# Mutating a minibinder against a Spirochaetota chemotaxis protein

The target is a chemotaxis protein from Spirochaetota, possibly a single domain of it.

Target sequence: MQIKADFINPFLEAATIVFRDVLQQDLIRGKIGIKDSPAPSHEIAIVIGVVGSFSGEVVYSMNYDAAYKISRKLVPGLSDDDVKNEYKDILGEIANMTTGNAMNIFTSAGQSVEITTPNIQETQNTSVRFNKKPTLSINLYSKFGRIEVNVAIA

Starting binder: MDKEIKELIKIFKKMNRKELEKQYEIYSKKLEKYYDLYIKASKKDKKEVEKIIVFLNEVLFYLKQIIKKQ

Co-folded model of the target and the binder:
């Protein structure tokens, strides 16, 4: 099975749009690498499924530090206790916007796909398993920190 | 991994939590400074500033990882 950049680019572009428009942050793209699984490398994962013309999984992963900084940017004034309790809901809003932007990009490219509701999880507290699949991986960089993006085609 | 990052990690691993948190503050301020420069930079200069931002992000990431294990 061949990994196609067509799958990763909409999700990279969507994240770029959301960070620019909502978080006032220009994302810097790292180098594309290959992994044997979409499994998240860091403490927090946002898991998105894609079904249709292409099938696969997209996993965004970051540490708590990055998640809290993003959350505080979107909801200024959060206390340390509040951000720990609310970051998942806040990241959910970012993830939903990213999903919507990715869907628009796929549609504009003439591709018929369905994208699932993002599932946000703490990797240390979950038993969710990721099957081995050829995976494209790239880091995105911002003032908030590093975000891993893993895209696996089923 | 970048050779310079590997050397910094060796140094960081010998530090206590207070020293590590001070390093995190220093590198965080550098990241803010270089992102301000990035916004102002010409298209030509942005590429050099991007390399520095990536480096600072990587340092901060590994610093947090080391602090967590303290």

Nothing here is measured in a lab: the structures are predicted, and each effect is called from how the prediction model rates the interface.

## 1. Asn57→Gln + Phe61→Thr

This pair of mutations in the binder's third helix scores far below the starting design. Originally, Asn57 hydrogen-bonds to the backbone of target Ser142, and Phe61 lies against target His42, Asn63 and Arg146. The variant cannot be placed reliably. A longer amide and a missing ring could each spoil the fit.

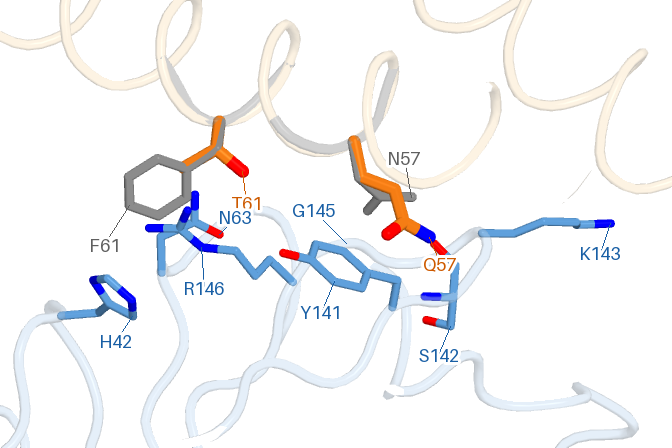
Asn57→Gln + Phe61→Thr overlaid on the earlier pose, with old side chains gray, new ones orange and target residues, including His42, Ser142 and Arg146, blue. Dashes in these pictures mark polar contacts in a single prediction; the discussion ignores those that don't recur across predictions.

## 2. Tyr35→Arg + Val54→Met

The modelled interaction gets much weaker. In the starting design, Tyr35 on the second helix nestles among target Gln25, Ile28, Ser142 and Lys143, while Val54 touches target Tyr141. No trustworthy pose emerges for the variant. Arginine may sit poorly beside the target's positive Lys143, though the longer methionine could also contribute.

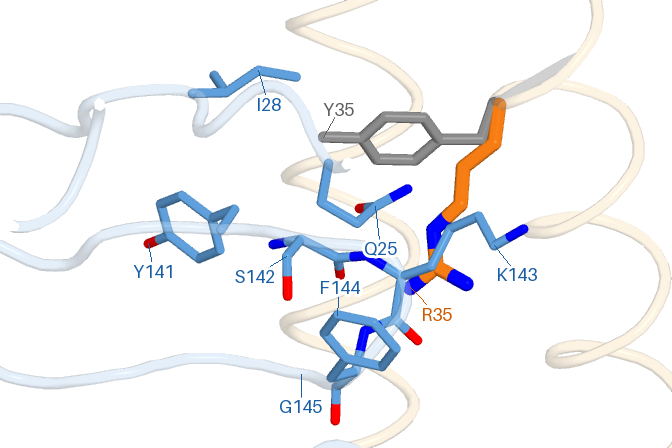
Tyr35→Arg overlaid on the earlier pose, near target Gln25, Ile28 and Lys143.

## 3. Leu31→Glu + Phe61→Tyr

This variant is predicted to bind more weakly. Binder Leu31 rests on target Lys143, which Glu31 only grazes. Tyr61 adds a hydrogen bond to target His42 but leaves Asn63. Elsewhere, binder Tyr24 loses its bond to target Asp65, and Tyr35 switches backbone partners. The new polar contacts apparently fail to repay these losses.

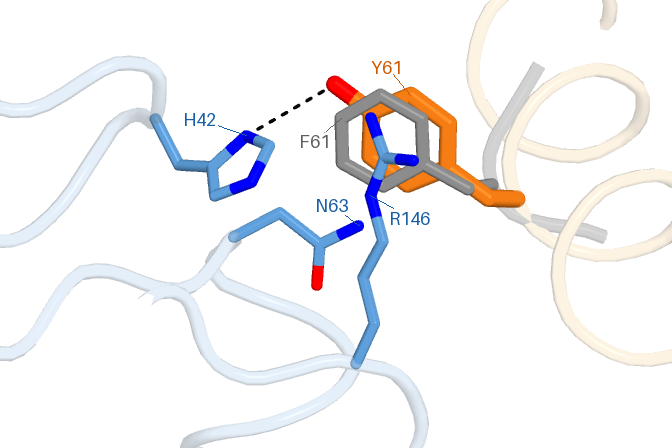
Phe61→Tyr beside target His42, Asn63 and Arg146.

## 4. Phe61→Glu + Lys68→Asn

The pair scores below the starting design. Glu61 finds plausible partners, hydrogen-bonding to target Asn63 and forming a salt bridge with Arg146. However, Asn68 gives up the lysine's salt bridge to target Glu43, and binder Lys64 loses its own to target Asp65. One new charge pair may not cover the loss of two others and an aromatic ring.

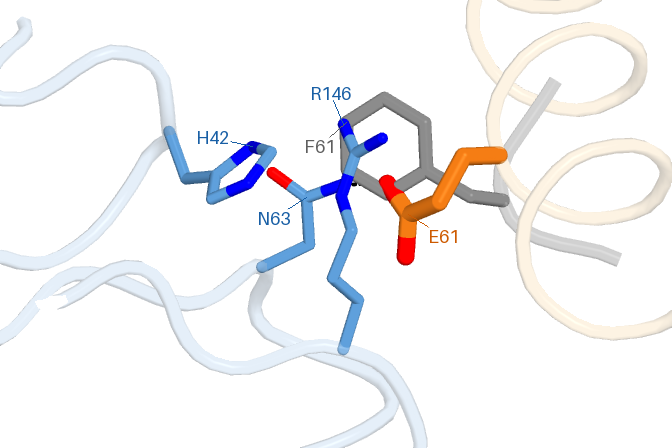
Phe61→Glu with target His42, Asn63 and Arg146.

## 5. Tyr35→Phe + Glu50→Asp

Predicted binding is far weaker, and the model settles on no reliable pose. Phe35 lacks the hydroxyl that lets tyrosine bond to the backbone of target Asp26, while Asp50 shortens a side chain that leans on target Ile28. Either could matter: chemically conservative mutations need not have small effects.

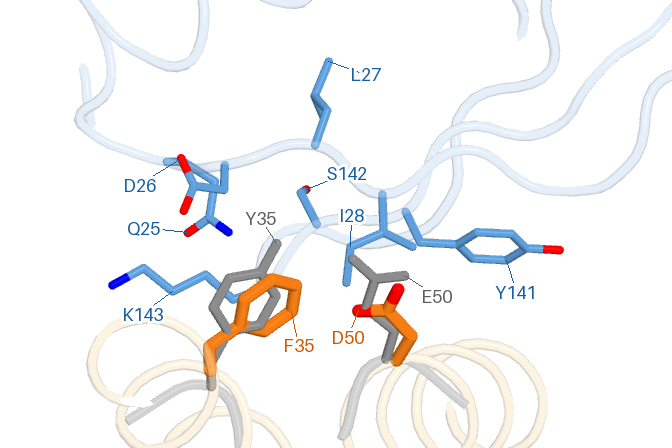
Tyr35→Phe + Glu50→Asp around target Gln25, Asp26, Ile28 and Lys143.

## 6. Tyr62→Gln + Lys64→Glu

This variant scores above the starting design and becomes the current lead. Binder position 64 trades a salt bridge with target Asp65 for hydrogen bonds and packing with target His42 and Asn63. Tyr62 only brushes target Arg146, and Gln62 has no lasting contact.

Binder Tyr24 and Gln65 also gain hydrogen bonds, to target Asn63 and the Ser41 backbone respectively. This network seems to outweigh several lost contacts and Glu64's closeness to the target's negative Glu43, although neither mutation is tested alone.

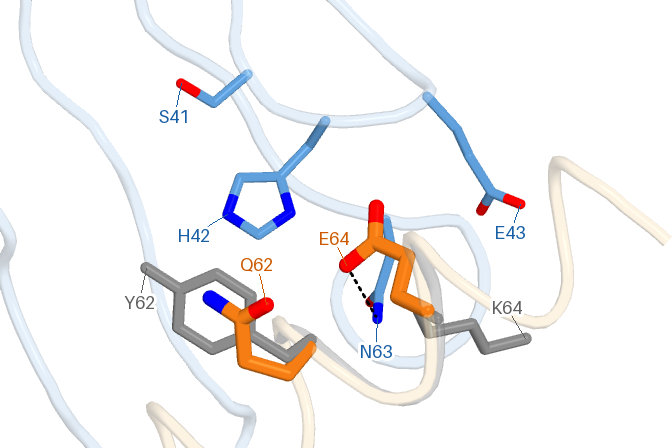
Tyr62→Gln + Lys64→Glu, with the old binder overlaid on the new pose, near target Ser41, His42, Glu43 and Asn63.

## 7. Tyr35→Phe + Glu58→Leu

Relative to the new lead, the modelled interaction weakens. Phe35 still fits against the target but makes no hydrogen bonds to its Gln25 or Asp26. Binder Glu58 bonds to target Tyr141 and pairs with Arg146, whereas Leu58 holds on to nothing. Both mutations strip away polar groups that have partners, a likely reason for the drop.

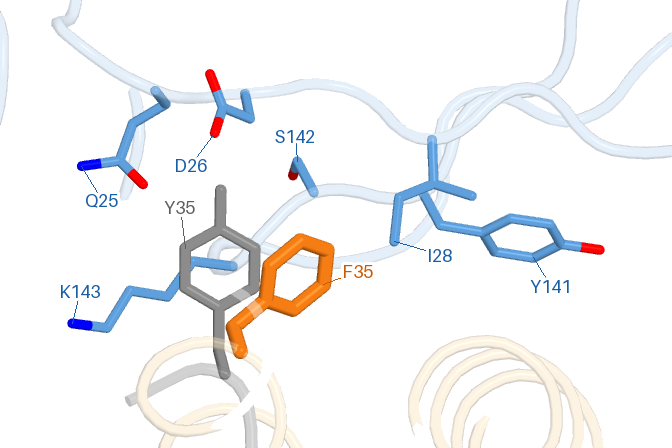
Tyr35→Phe among target Gln25, Asp26, Ile28 and Lys143.

## 8. Tyr38→Arg + Val54→Ile

The result scores below the current lead. Arg38 keeps the tyrosine's contact with target Ile28 and adds a salt bridge to Asp26. Ile54 reaches target Ile28 as well as the valine's partner, Tyr141. These apparent gains do not explain the outcome.

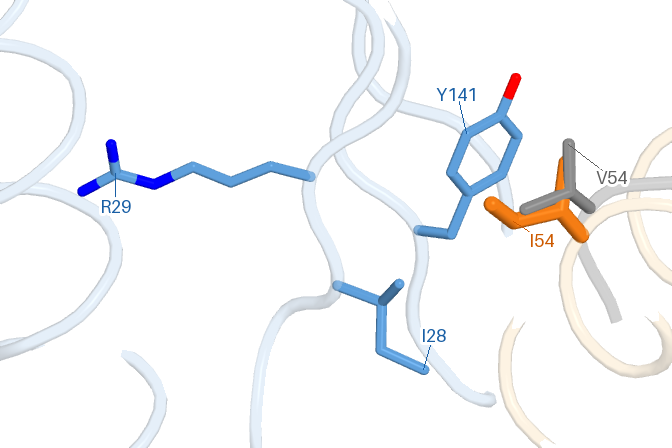
Val54→Ile beside target Ile28, Arg29 and Tyr141.

## 9. Glu58→Asp + Phe61→Ala

With both side chains shortened, the binder is predicted to bind much more weakly. Asp58 preserves the hydrogen bond to target Tyr141 and the salt bridge to Arg146. Ala61, though, hardly reaches the target surface that phenylalanine covers at Ser41, His42 and Arg146. The lost ring is the more visible suspect, but the shorter acid may share the blame.

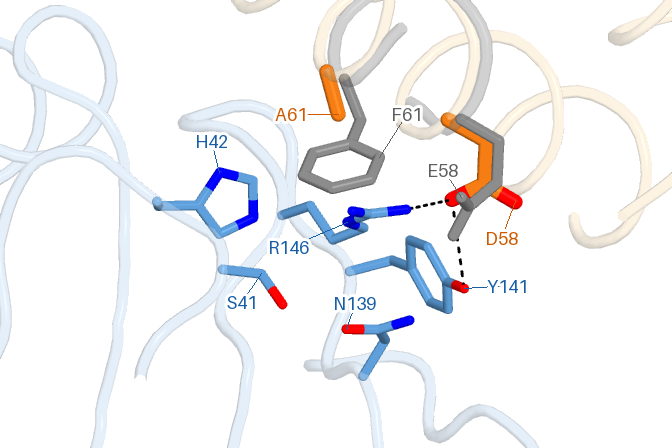
Glu58→Asp + Phe61→Ala facing target Ser41, His42, Tyr141 and Arg146.

## 10. Tyr38→Asn + Phe61→Trp

This combination lands far below the current lead. Asn38 lets go of target Ile28. Trp61 still meets target His42 and Arg146 but no longer Ser41, whose backbone also loses its bond to binder Gln65. Perhaps one side chain is now too small and the other too bulky.

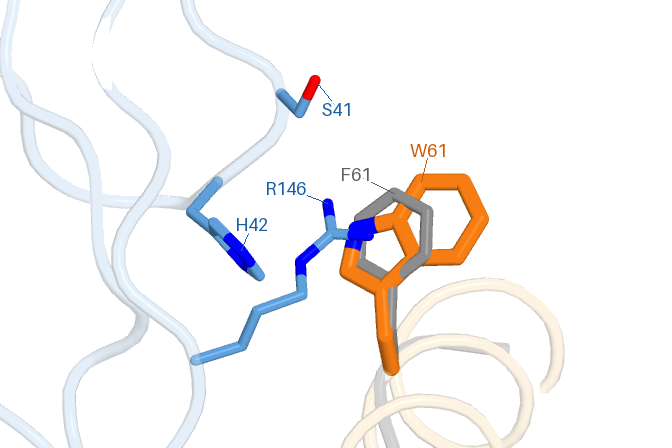
Phe61→Trp next to target Ser41, His42 and Arg146.

## 11. Glu50→Lys + Glu58→Arg

Reversing both charges weakens the modelled interaction. Lys50 stays on target Ile28 and adds a hydrogen bond to the Arg29 backbone. Arg58 loses the glutamate's links to target Tyr141 and Arg146, plausibly because a positive side chain now faces another positive charge.

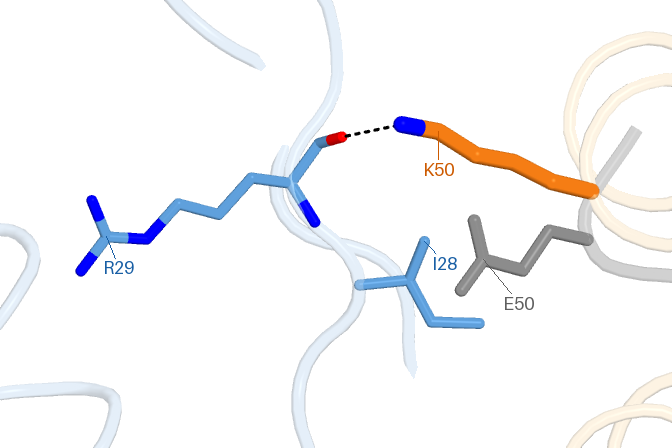
Glu50→Lys with target Ile28 and Arg29.

## 12. Tyr38→Met + Glu58→Val

The variant scores far below the current lead. Met38 maintains contact with target Ile28, but Val58 has no stable partner, and binder Tyr24 loses its bond to target Asp65. Like leucine and arginine before it, valine cannot reproduce the acid's interactions with target Tyr141 and Arg146, which suggests that position 58 needs a carboxylate.

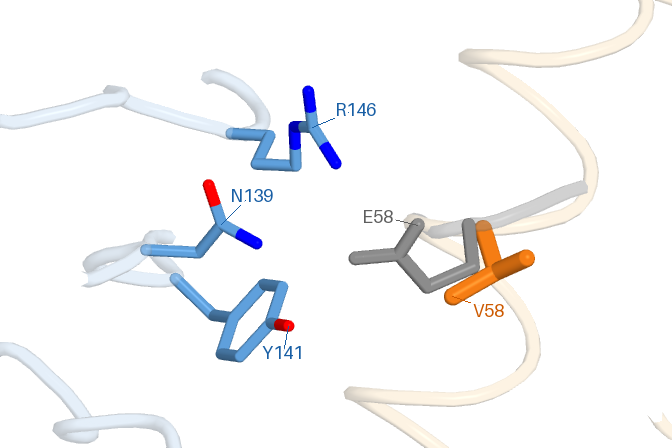
Glu58→Val near target Asn139, Tyr141 and Arg146.

## 13. Glu50→Lys + Val54→Ile

This design is predicted to bind more tightly, and both mutations join the current lead. Lys50 touches target Ile28 as glutamate does, while isoleucine's extra carbon lets position 54 span target Ile28 and Tyr141. Binder Glu32 and Asp36 also pick up contacts with target Lys143.

Each mutation appears earlier in a lower-scoring pair, which points to their partners there, Arg38 in step 8 and Arg58 in step 11, as the likelier problems.

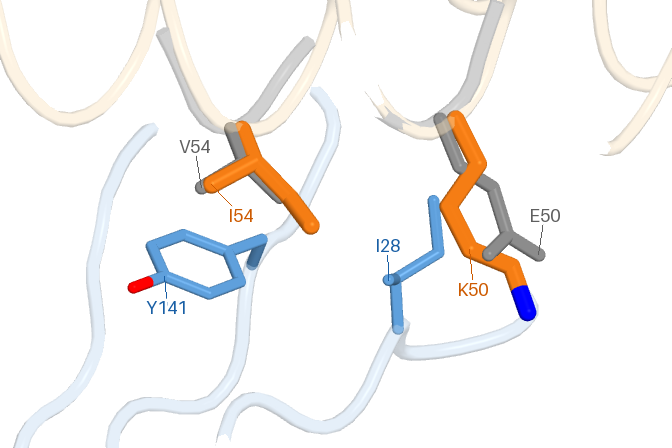
Glu50→Lys + Val54→Ile alongside target Ile28 and Tyr141.

## 14. Lys50→Glu + Ile53→Phe

The modelled interaction gets stronger, making this the current lead. Position 50 returns to glutamate, still against target Ile28. Where binder Ile53 touches only that residue, Phe53 also reaches target Tyr141, Ser142 and Lys143. The broad ring plausibly fills space between two stretches of the target chain, though its effect is not separated from the reversion.

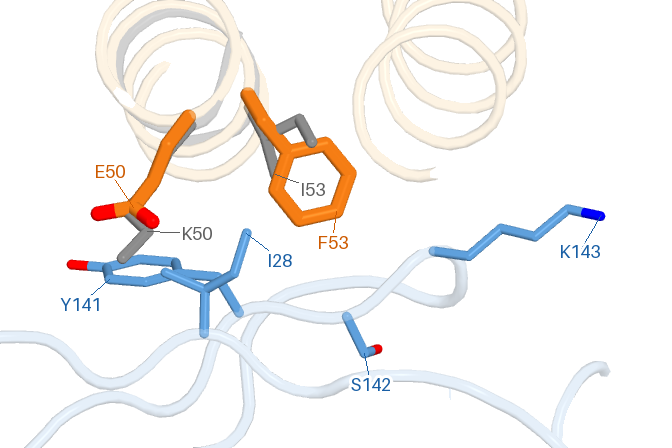
Lys50→Glu + Ile53→Phe with target Ile28, Tyr141, Ser142 and Lys143.

## 15. Tyr35→Leu + Asn57→Ser

Predicted binding weakens sharply. Leu35 retains only the contact with target Lys143, losing the hydrogen bonds to Gln25 and Asp26. Ser57 touches target Tyr141 but seems too short for asparagine's bonds to the backbone of target Ser142 and Arg146. Binder Tyr24 also detaches from target Asn63 and Asp65.

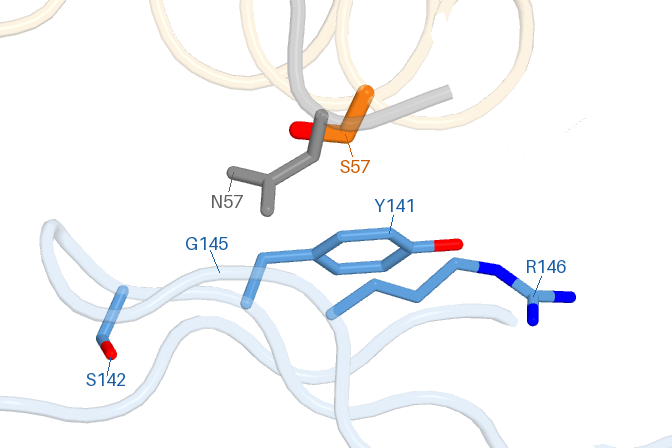
Asn57→Ser opposite target Tyr141, Ser142, Gly145 and Arg146.

## 16. Glu21→Ile + Tyr38→Arg

Together these score far below the current lead. Neither residue at binder position 21 makes lasting contact with the target. Arg38 again forms a salt bridge with target Asp26, but binder Ile39 loses touch with that residue, and Tyr35 loses its bond to target Gln25. These modest shifts leave the size of the drop unexplained.

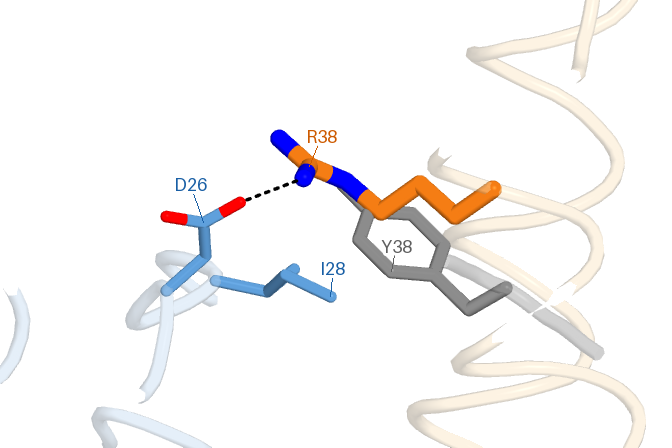
Tyr38→Arg beside target Asp26 and Ile28.

## 17. Tyr38→Arg + Ile39→Glu

The binder is expected to bind more weakly. Arg38 rests on target Ile28, this time without a salt bridge. Glu39 replaces isoleucine's packing on target Asp26 with a nearby negative charge, which probably repels it. Binder Tyr35 again loses its bond to target Gln25.

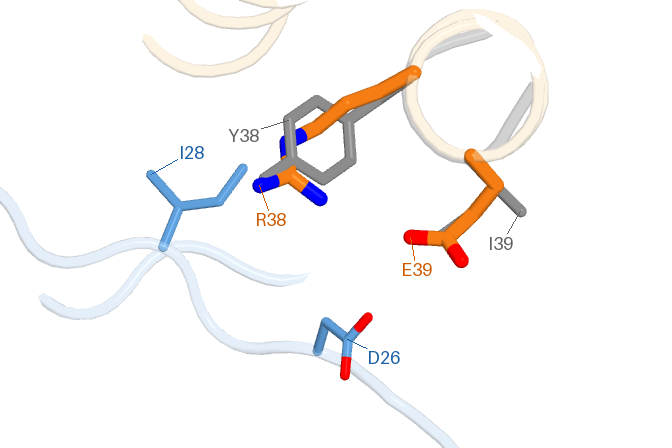
Tyr38→Arg + Ile39→Glu near target Asp26 and Ile28.

## 18. Tyr35→Leu + Phe53→Ile

The modelled interaction becomes far weaker, with no dependable pose. In the current lead, both rings touch target Lys143, with Tyr35 supplying hydrogen bonds and Phe53 broad packing. Earlier leads dock with Ile53, so losing Tyr35 is the likelier cause, perhaps compounded by removing the second ring.

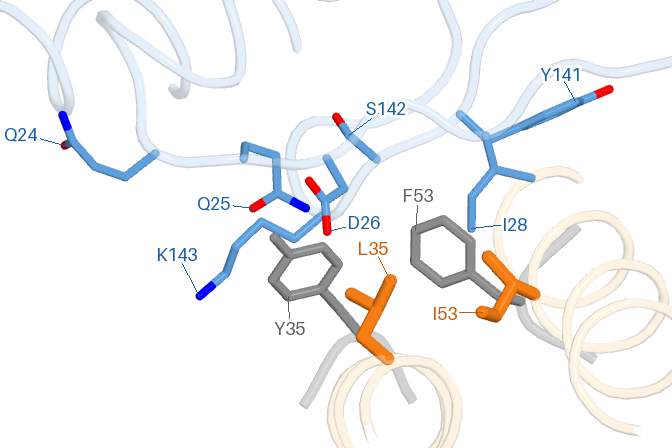
Tyr35→Leu + Phe53→Ile among target Gln25, Asp26, Ile28, Tyr141 and Lys143.

## The final design

The best design comes from step 14 and scores far above the start, with a confidently predicted interface. It carries Ile53→Phe + Val54→Ile + Tyr62→Gln + Lys64→Glu.

Final binder: MDKEIKELIKIFKKMNRKELEKQYEIYSKKLEKYYDLYIKASKKDKKEVEKIFIFLNEVLFQLEQIIKKQ

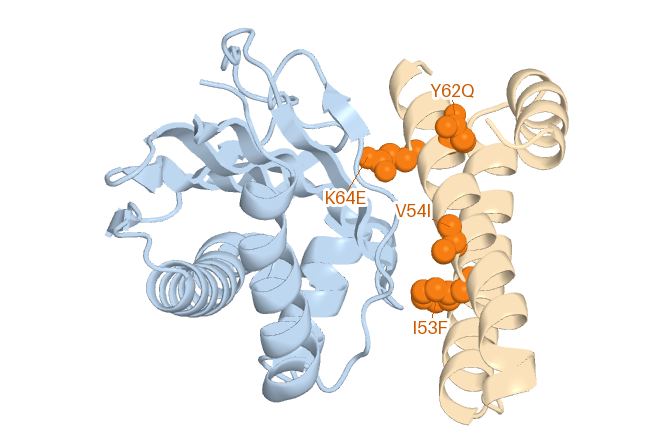
The final complex, with the target pale blue, the binder pale orange and side chains that differ from the start as orange spheres.

## What this target wants from a binder

The predictions favor generous hydrophobic packing around target Ile28 and Tyr141, supplied by binder Phe53 and Ile54, with Tyr38 also covering Ile28. They favor phenylalanine at binder position 61, against target Ser41, His42 and Arg146. Position 50 is more forgiving, appearing in leads as either glutamate or lysine.

Around this packing, the preferred polar side chains have specific partners. Binder Tyr35 bonds to target Gln25 and the Asp26 backbone, Asn57 to the backbone of target Ser142 and Arg146, and Glu58 to the side chains of target Tyr141 and Arg146. Binder Glu64, Tyr24 and Gln65 form a further network with target Ser41, His42, Asn63 and Asp65.

The predictions disfavor removing the hydroxyl at binder position 35, losing the acid at 58, or placing an acid at 39 beside target Asp26. Every variant replacing Tyr38, Asn57 or Phe61 also scores lower, even when it adds a salt bridge. Because all mutations come in pairs, these single-position preferences remain inferences, but together they favor keeping the existing rings and their polar neighbors while extending the hydrophobic contact.